A phenylalanine at the end of a strand marks the binding site on 4-hydroxybenzoyl-CoA thioesterase from Alphaproteobacteria, offering a partner both an aromatic ring and a backbone open to hydrogen bonding. Its partner here is a minibinder of 83 residues, with two helices and a short tail. All structures and binding outcomes are computational estimates, and none has been measured.

Target sequence: MFSNSTSVAIQFGDCDPAGIVYYPNYFRMFDNATAALLSAAFGMNKRLWLEHYRIAGIPMVDTRAKFFIPSQFGDVIDIRSDVVELGRSSFSVRHQVLRGSDLAIEAHEKRVWAKHDSSGTIRSTPLPDDVRTRLTG

Starting binder: SEEEARRILRLYFEVQGLKDELHEYMARAYAVVNKLREAGLSSEEVEEAYRRIVKRYYEILNILLDIQGILWSRYMALLGFGD

Structure prediction before any mutation:
């Protein structure tokens, strides 16, 4: 299955007054990491693959995370993202936040491939065969 | 049902409120420890107590995130998203 890695330098604005990353900012980082994973798999940036595949988006239908080690301003973290499951209209991504060799966070998300129907309502739709092939790796 | 979806979403935001409160308590604990460090009044006992507070904070946060994830998954299923 396809995988990608990104490095993130923790900014002052990512942190609360306590000096550690305010946990919701990790979910923003994971959303960016999923976009980067798909962009690497598809060979184009998010704006372009949204246009190319003519989709409304990839809404989150399931998410969970476990936090083990805090990060703070000045840290550089690595996010490893793996496609771990493909459904009919869905795909699942695992994110692992690494601080050196230590696992700081493990997150799982399930997203659906979604288009606008003729009425403008957002509906899940099967993964295109090309997408399935590229996410398989 | 529409009523079930509304109840699930209400519970989702109640858990969100608990996470926000939990984070506020963690920020206060850190602020106290930091003041002690800056004053030269920290000790191994203070630092160990702080480490235990951080560990407990993450343990509780992880449980609340699991609950919220289950609620969100059910909510999205009621809206018709999925395979």
């Amino acid at each position: 299955m396809f995988s990608n890695s990104t490095s993130v330098a923790i900014q002052f604005g990512d942190c609360d007054p306590a000096g550690i990353v305010y946990y919701p900012n990790y979910f923003r980082m994971f959303d960016n990491a999923t976009a980067a994973l798909l962009s690497a798999a598809f060979g184009m940036n998010k704006r372009l693959w949204l246009e190319h595949y003519r989709i409304a988006g990839i809404p989150m239908v399931d998410t969970r995370a476990k936090f083990f080690i805090p990060s703070q301003f000045g840290d550089v973290i690595d996010i490893r993202s793996d496609v771990v499951e493909l459904g009919r209209s869905s795909f699942s991504v695992r994110h692992q936040v690494l601080r050196g060799s230590d696992l700081a966070i493990e997150a799982h998300e399930k997203r659906v491939w979604a288009k606008h129907d003729s009425s403008g309502t957002i509906r899940s739709t099967p993964l295109p065969d090309d997408v399935r092939t590229r996410l398989t790796g | 049902s529409e009523e079930e979806a509304r109840r699930i979403l209400r519970l989702y935001f109640e858990v969100q409120g608990l996470k926000d409160e939990l984070h506020e308590y963690m920020a206060r604990a850190y602020a106290v420890v930091n003041k002690l460090r800056e004053a030269g009044l920290s000790s191994e006992e203070v630092e160990e107590a702080y480490r235990r507070i951080v560990k407990r904070y993450y343990e509780i946060l992880n449980i609340l995130l699991d609950i919220q994830g289950i609620l969100w998954s059910r909510y999205m299923a009621l809206l018709g998203f999925g395979d």

In the starting model, the binder's second helix meets that phenylalanine, target Phe67, with Tyr58, Leu61, Asn62 and Leu65. The first helix faces the target from Asp16 to Tyr23, and the tail reaches target Gly87 to Ser90. Each step alters the working design, the best so far, and only predicted improvements are carried forward.

The first step is Trp72Met, in the second helix, where tryptophan hydrogen-bonds to the backbone of target Met60 and rests against Val61. The variant shows greatly reduced predicted binding. It cannot be placed reliably on the target, so its contacts are unknown, but methionine has neither the indole's NH donor nor its broad face, and either may matter.

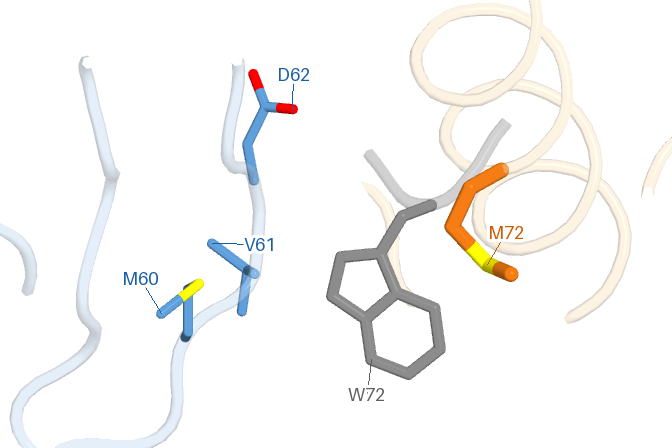
Trp72Met beside target Met60, Val61 and Asp62, with the old side chain gray, the new one orange and target residues blue. The close-ups each come from a single predicted structure, whose polar contacts are dashed; the text goes by what most predictions agree on, which may be fewer bonds.

Tyr58His, Ser73Gly and Asp83Leu come together. The tyrosine lies along target Phe67 to Pro70, the serine touches target Asp62, and the terminal aspartate hydrogen-bonds to target Arg88, Ser89 and Ser90. The model returns impaired binding. No dependable arrangement emerges, and the loss cannot be divided among the substitutions.

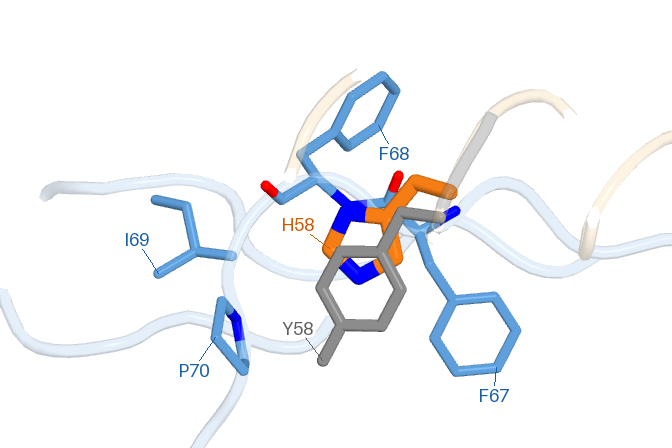
Tyr58His beside target Phe67, Phe68, Ile69 and Pro70.

Lys19Val, His23Gln and Tyr25Phe alter the first helix. The lysine touches target Tyr23, the histidine hydrogen-bonds to target Asp16 and meets Tyr22, and binder Tyr25 makes no lasting contact. Against the working design, the trio raises predicted affinity greatly and is kept. Val19 still meets target Tyr23, Gln23 lies against both target tyrosines, and Phe25 stays off the interface. Elsewhere, binder Tyr30 reaches target Pro17, Leu65 reaches target Tyr23, and Asp83 gains a salt bridge to target Lys110, while binder Gln16 loses its hydrogen bond to Tyr23. A better fit around the aromatic rings is plausible, but no single substitution can claim the gain.

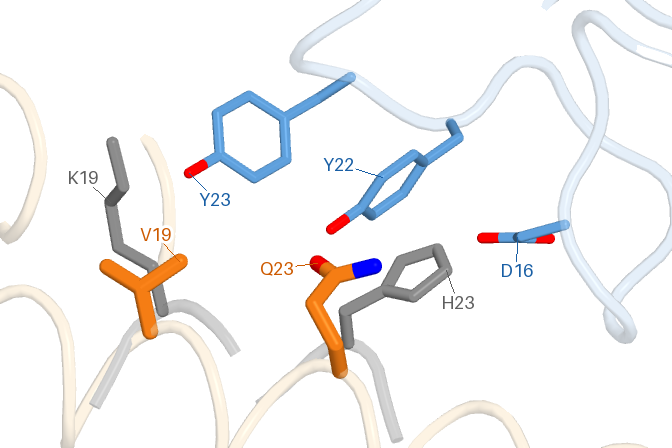
His23Gln and Lys19Val beside target Asp16, Tyr22 and Tyr23.

Ala27Leu enlarges a first-helix residue that touches target Pro17. With it, the target is expected to be held more tightly, and it joins the working design. Leucine reaches target Asp16 as well as Pro17, probably filling space that a methyl group leaves empty. Binder Gln23 gives up its contact with target Tyr23.

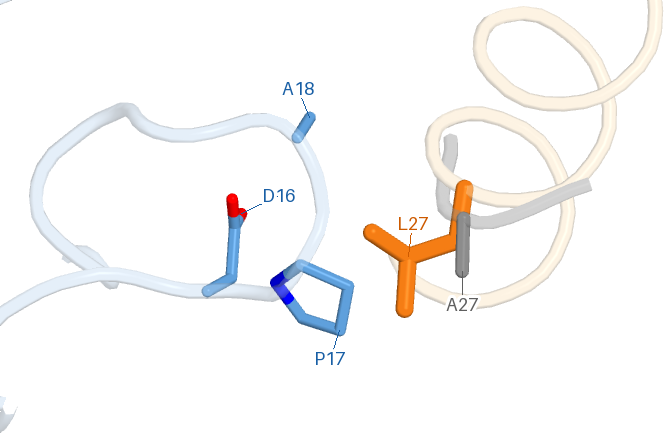
Ala27Leu beside target Asp16, Pro17 and Ala18.

Val19Ala, Gln23Asn and Asp83Ala each shorten a side chain. The valine meets target Tyr23, the glutamine now hydrogen-bonds to target Asp16, and the aspartate engages target Gly87 to Ser90 and Lys110. The predicted direction for binding is steeply downward. The model finds no trustworthy placement, perhaps because the first helix and the tail lose their grip together.

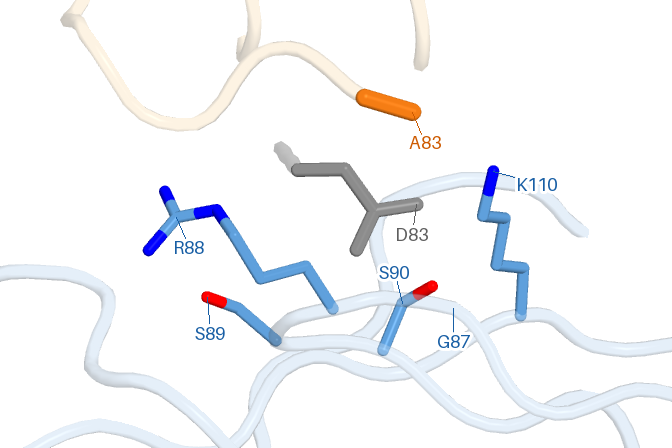
Asp83Ala beside target Gly87 to Ser90 and Lys110, with the variant laid onto the earlier design's pose.

Leu27Met puts an unbranched chain where leucine covers target Asp16 and Pro17. The variant shows reduced binding in the model. Methionine touches the same residues, although distant binder Ser73 loses the hydrogen bonds it makes to target Val61 and Asp62 in the working design. The local contacts do not explain the decline, but a more flexible chain may cost more to hold still.

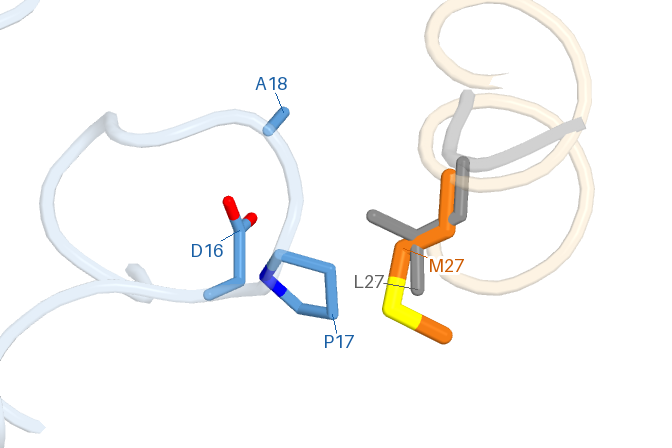
Leu27Met beside target Asp16, Pro17 and Ala18.

Leu27Val shortens the same residue over target Asp16 and Pro17. The calculation gives impaired binding. Valine touches only Pro17, as alanine did, which suggests that reach is part of leucine's advantage.

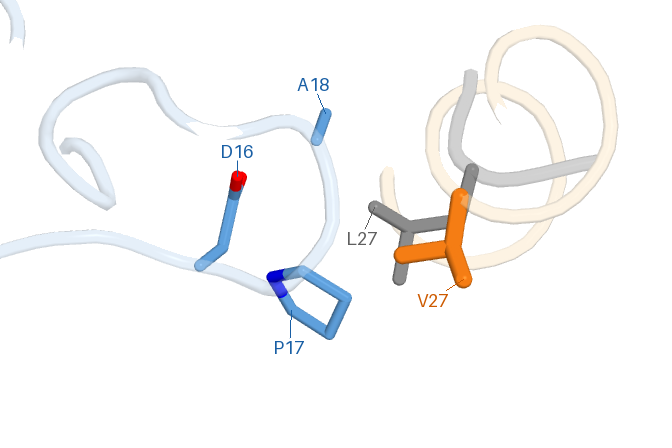
Leu27Val beside target Asp16, Pro17 and Ala18.

Gln23Asn, now alone, removes a methylene from the side chain that bonds to target Asp16 and leans on Tyr22. Relative to the working design, it lowers predicted affinity. Asparagine only grazes target Tyr22 and Tyr23, and the hydrogen bond is gone. The same amide apparently cannot reach its partner on a shorter stalk.

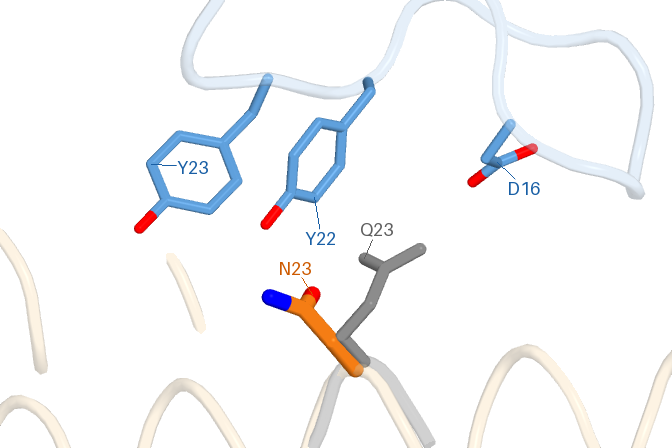
Gln23Asn beside target Asp16, Tyr22 and Tyr23.

Tyr58Thr removes the second-helix ring that spans target Phe67, Phe68, Ile69 and Pro70. Were it adopted, the modelled hold on the target would be far weaker. Threonine retains only Phe67, and a new contact between binder Asn62 and that residue does not compensate. This nonpolar stretch seems to need a broad side chain across it.

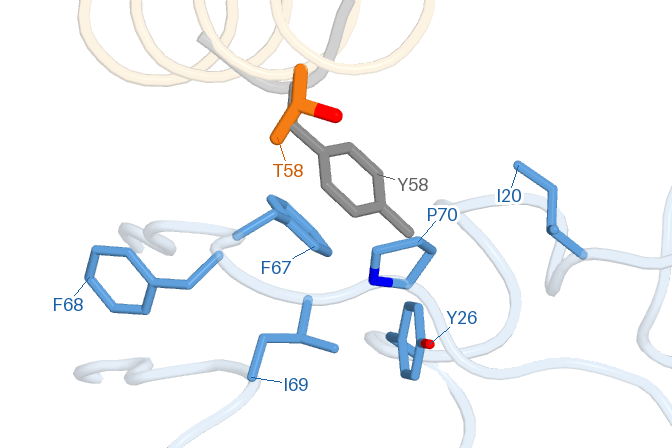
Tyr58Thr among target Ile20, Tyr26 and Phe67 to Pro70.

Leu61Phe introduces a ring one turn along, where leucine meets target Tyr23 and Phe67. Computed binding moves sharply downward. Phenylalanine keeps both partners and binder Gln16 regains its bond to Tyr23, but binder Leu65 loses target Tyr23 and Phe27. The larger, rigid group probably crowds its neighbour out of the aromatic cluster.

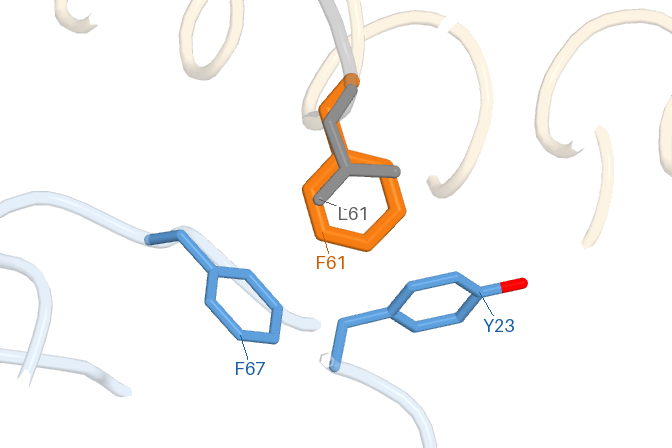
Leu61Phe beside target Tyr23 and Phe67.

Asp66Pro replaces a second-helix residue that forms a salt bridge with target Lys66. The variant shows reduced predicted binding. Proline finds no stable partner, and binder Leu61 loses target Phe67, though binder Met26 gains target Ala18. Lacking a backbone NH, proline may distort the helix that presents the neighbouring side chains.

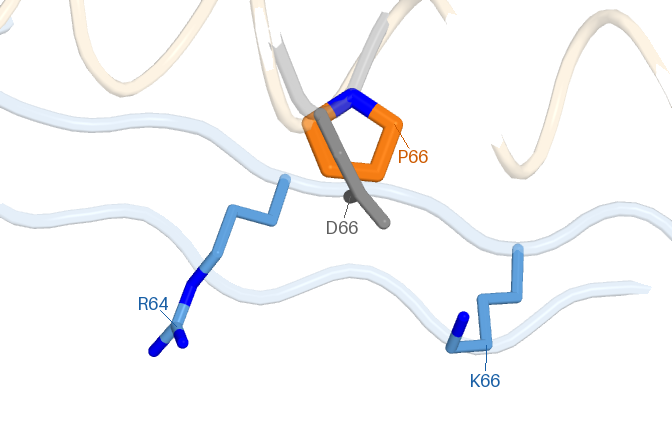
Asp66Pro beside target Arg64 and Lys66.

Asp83Ser changes the tip of the tail, where aspartate hydrogen-bonds to the target backbone from Arg88 to Ser90 and to the Ser90 hydroxyl, and pairs with Lys110. The model reports impaired binding. Serine makes no persistent contact, binder Gly82 loses its backbone bond to target Ser124, and binder Ser73 loses its hydrogen bonds too. A neutral hydroxyl seems a poor replacement for a carboxylate in this loop.

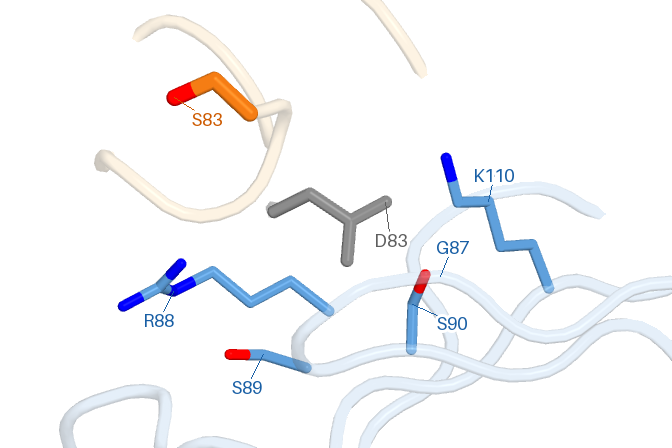
Asp83Ser beside target Gly87 to Ser90 and Lys110.

Tyr30Ile exchanges the first-helix ring resting on target Pro17 and Ala18 for an aliphatic group. Predicted affinity stays near that of the working design, which keeps its tyrosine. Isoleucine touches only Ala18, but binder Met26 and Leu27 also settle against that alanine, possibly offsetting the loss.

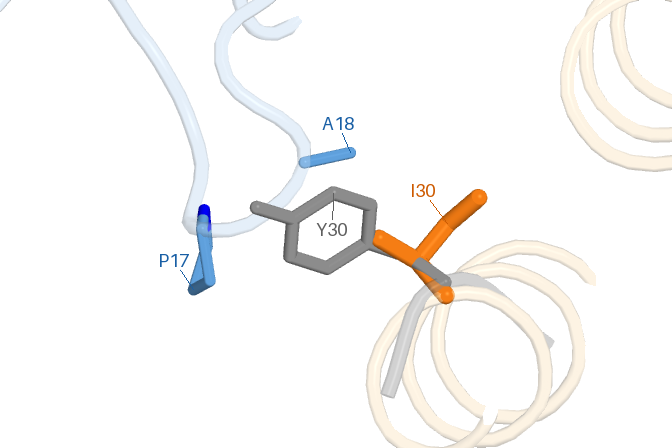
Tyr30Ile beside target Pro17 and Ala18.

Asp83Gly deletes the side chain that engages target Gly87 to Ser90 and Lys110. With this substitution, the target is expected to be held much more weakly. Glycine merely brushes Ser90 and Lys110. Binder Ser73 loses its hydrogen bonds, and binder Asp66 switches from target Lys66 to Arg64. The missing charge and a more mobile tail are likely causes.

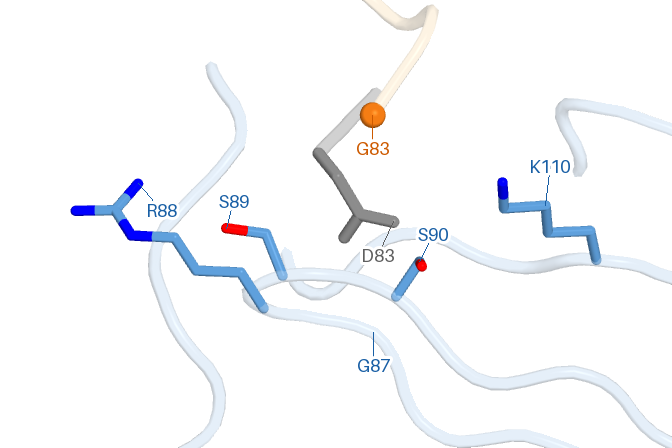
Asp83Gly beside target Gly87 to Ser90 and Lys110.

Ser42Ala falls in the loop between the binder's helices, where serine has no regular contact with the target. Predicted binding moves in neither direction, and serine stays. Alanine is equally uninvolved, as suits a position away from the interface.

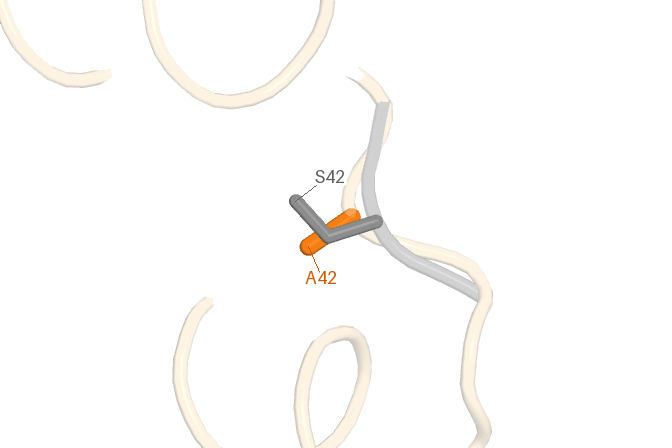
Ser42Ala, with no target residue near enough to be drawn.

Asp66Glu lengthens the acid paired with target Lys66. The variant shows essentially unchanged computed binding and is not kept. Glutamate loses the salt bridge and only skims target Arg64. The bridge therefore appears dispensable, which supports a backbone explanation for the proline result.

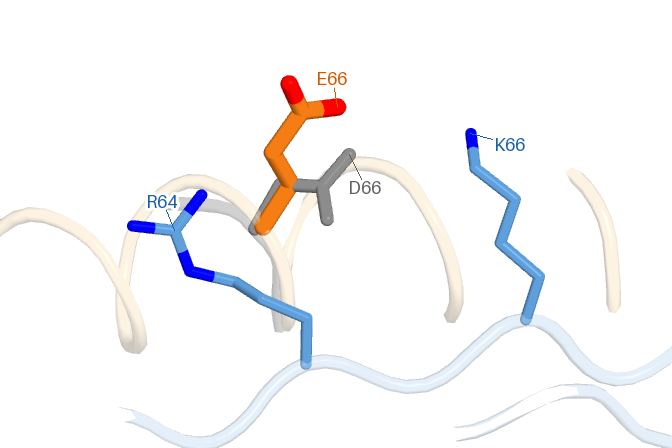
Asp66Glu beside target Arg64 and Lys66.

Asp83Leu, this time alone, puts a hydrocarbon of similar shape in place of the acid held by target Arg88 to Ser90 and Lys110. The model gives severely impaired binding. Leucine lies against target Val61 and Lys110 instead of the loop, and binder Gly82 loses its bond to target Ser124. Nonpolar contact apparently cannot stand in for the polar network.

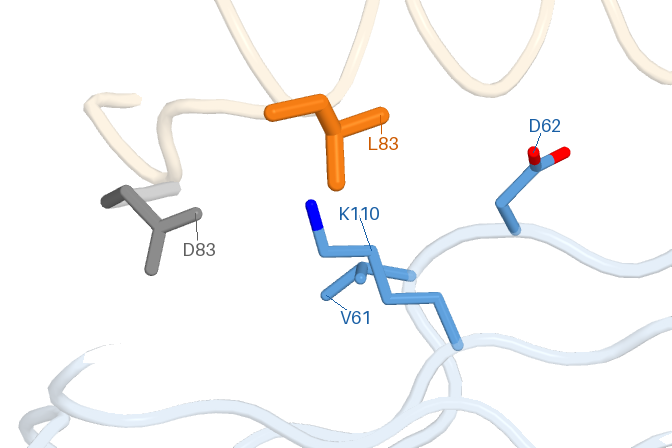
Asp83Leu beside target Val61, Asp62 and Lys110, with the old binder laid onto the new pose.

Tyr30Phe takes the hydroxyl off the ring covering target Pro17 and Ala18. It leaves predicted affinity at about the baseline, so tyrosine remains. Phenylalanine keeps both contacts, suggesting that the hydroxyl adds little. The salt bridge of binder Asp66 and the hydrogen bonds of Ser73 disappear without evident net cost.

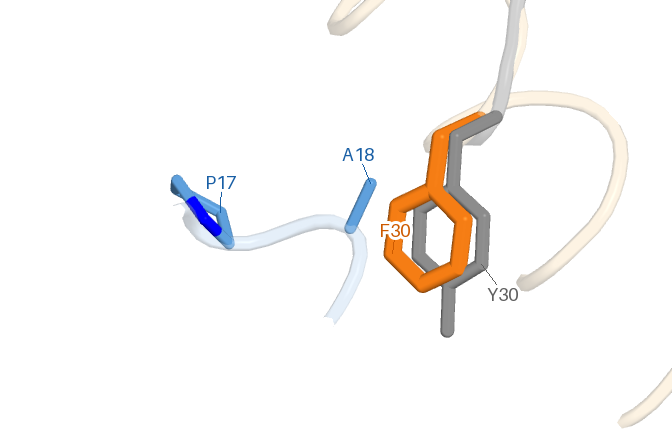
Tyr30Phe beside target Pro17 and Ala18.

Met26Lys brings a positive charge to a first-helix position that has no consistent target contact in the working design. With lysine there, the target is predicted to be held more tightly, and the substitution is kept. Lys26 forms a salt bridge with target Asp16 and lies against Ile20. Both parts of the side chain probably help, the amine pairing with the acid while the methylenes cover nonpolar surface.

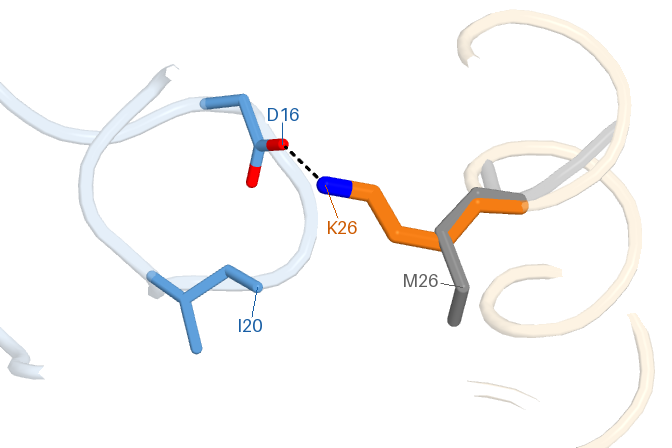
Met26Lys beside target Asp16 and Ile20.

The best design overall carries Lys19Val, His23Gln, Tyr25Phe, Met26Lys and Ala27Leu. Its interface is modelled with confidence, and its predicted binding is far better than that of the starting binder.

Final binder: SEEEARRILRLYFEVQGLVDELQEFKLRAYAVVNKLREAGLSSEEVEEAYRRIVKRYYEILNILLDIQGILWSRYMALLGFGD

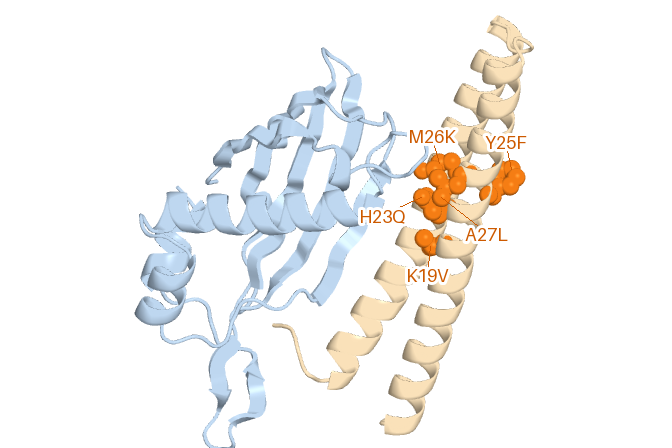
The whole final complex, with the target pale blue, the binder pale orange and the side chains that differ from the start as orange spheres.

The predictions favor a first helix that surrounds target Asp16 and its loop, with a glutamine long enough to hydrogen-bond at binder position 23, a lysine at 26 and a leucine at 27. Val19 rests on target Tyr23, though its contribution is never isolated. On the second helix, they favor a broad aromatic side chain at 58 across target Phe67 to Pro70, leucine at 61 leaving room for Leu65, and tryptophan at 72 against target Met60 and Val61. In the tail, they favor aspartate at 83, joining target Arg88 to Ser90 and Lys110.

Binder positions 30 and 42 tolerate the replacements tried, and 66 accepts either acid. The predictions weigh against shorter side chains at 23, 27 or 58, methionine at 27 or 72, phenylalanine at 61, proline at 66 and an uncharged side chain at 83.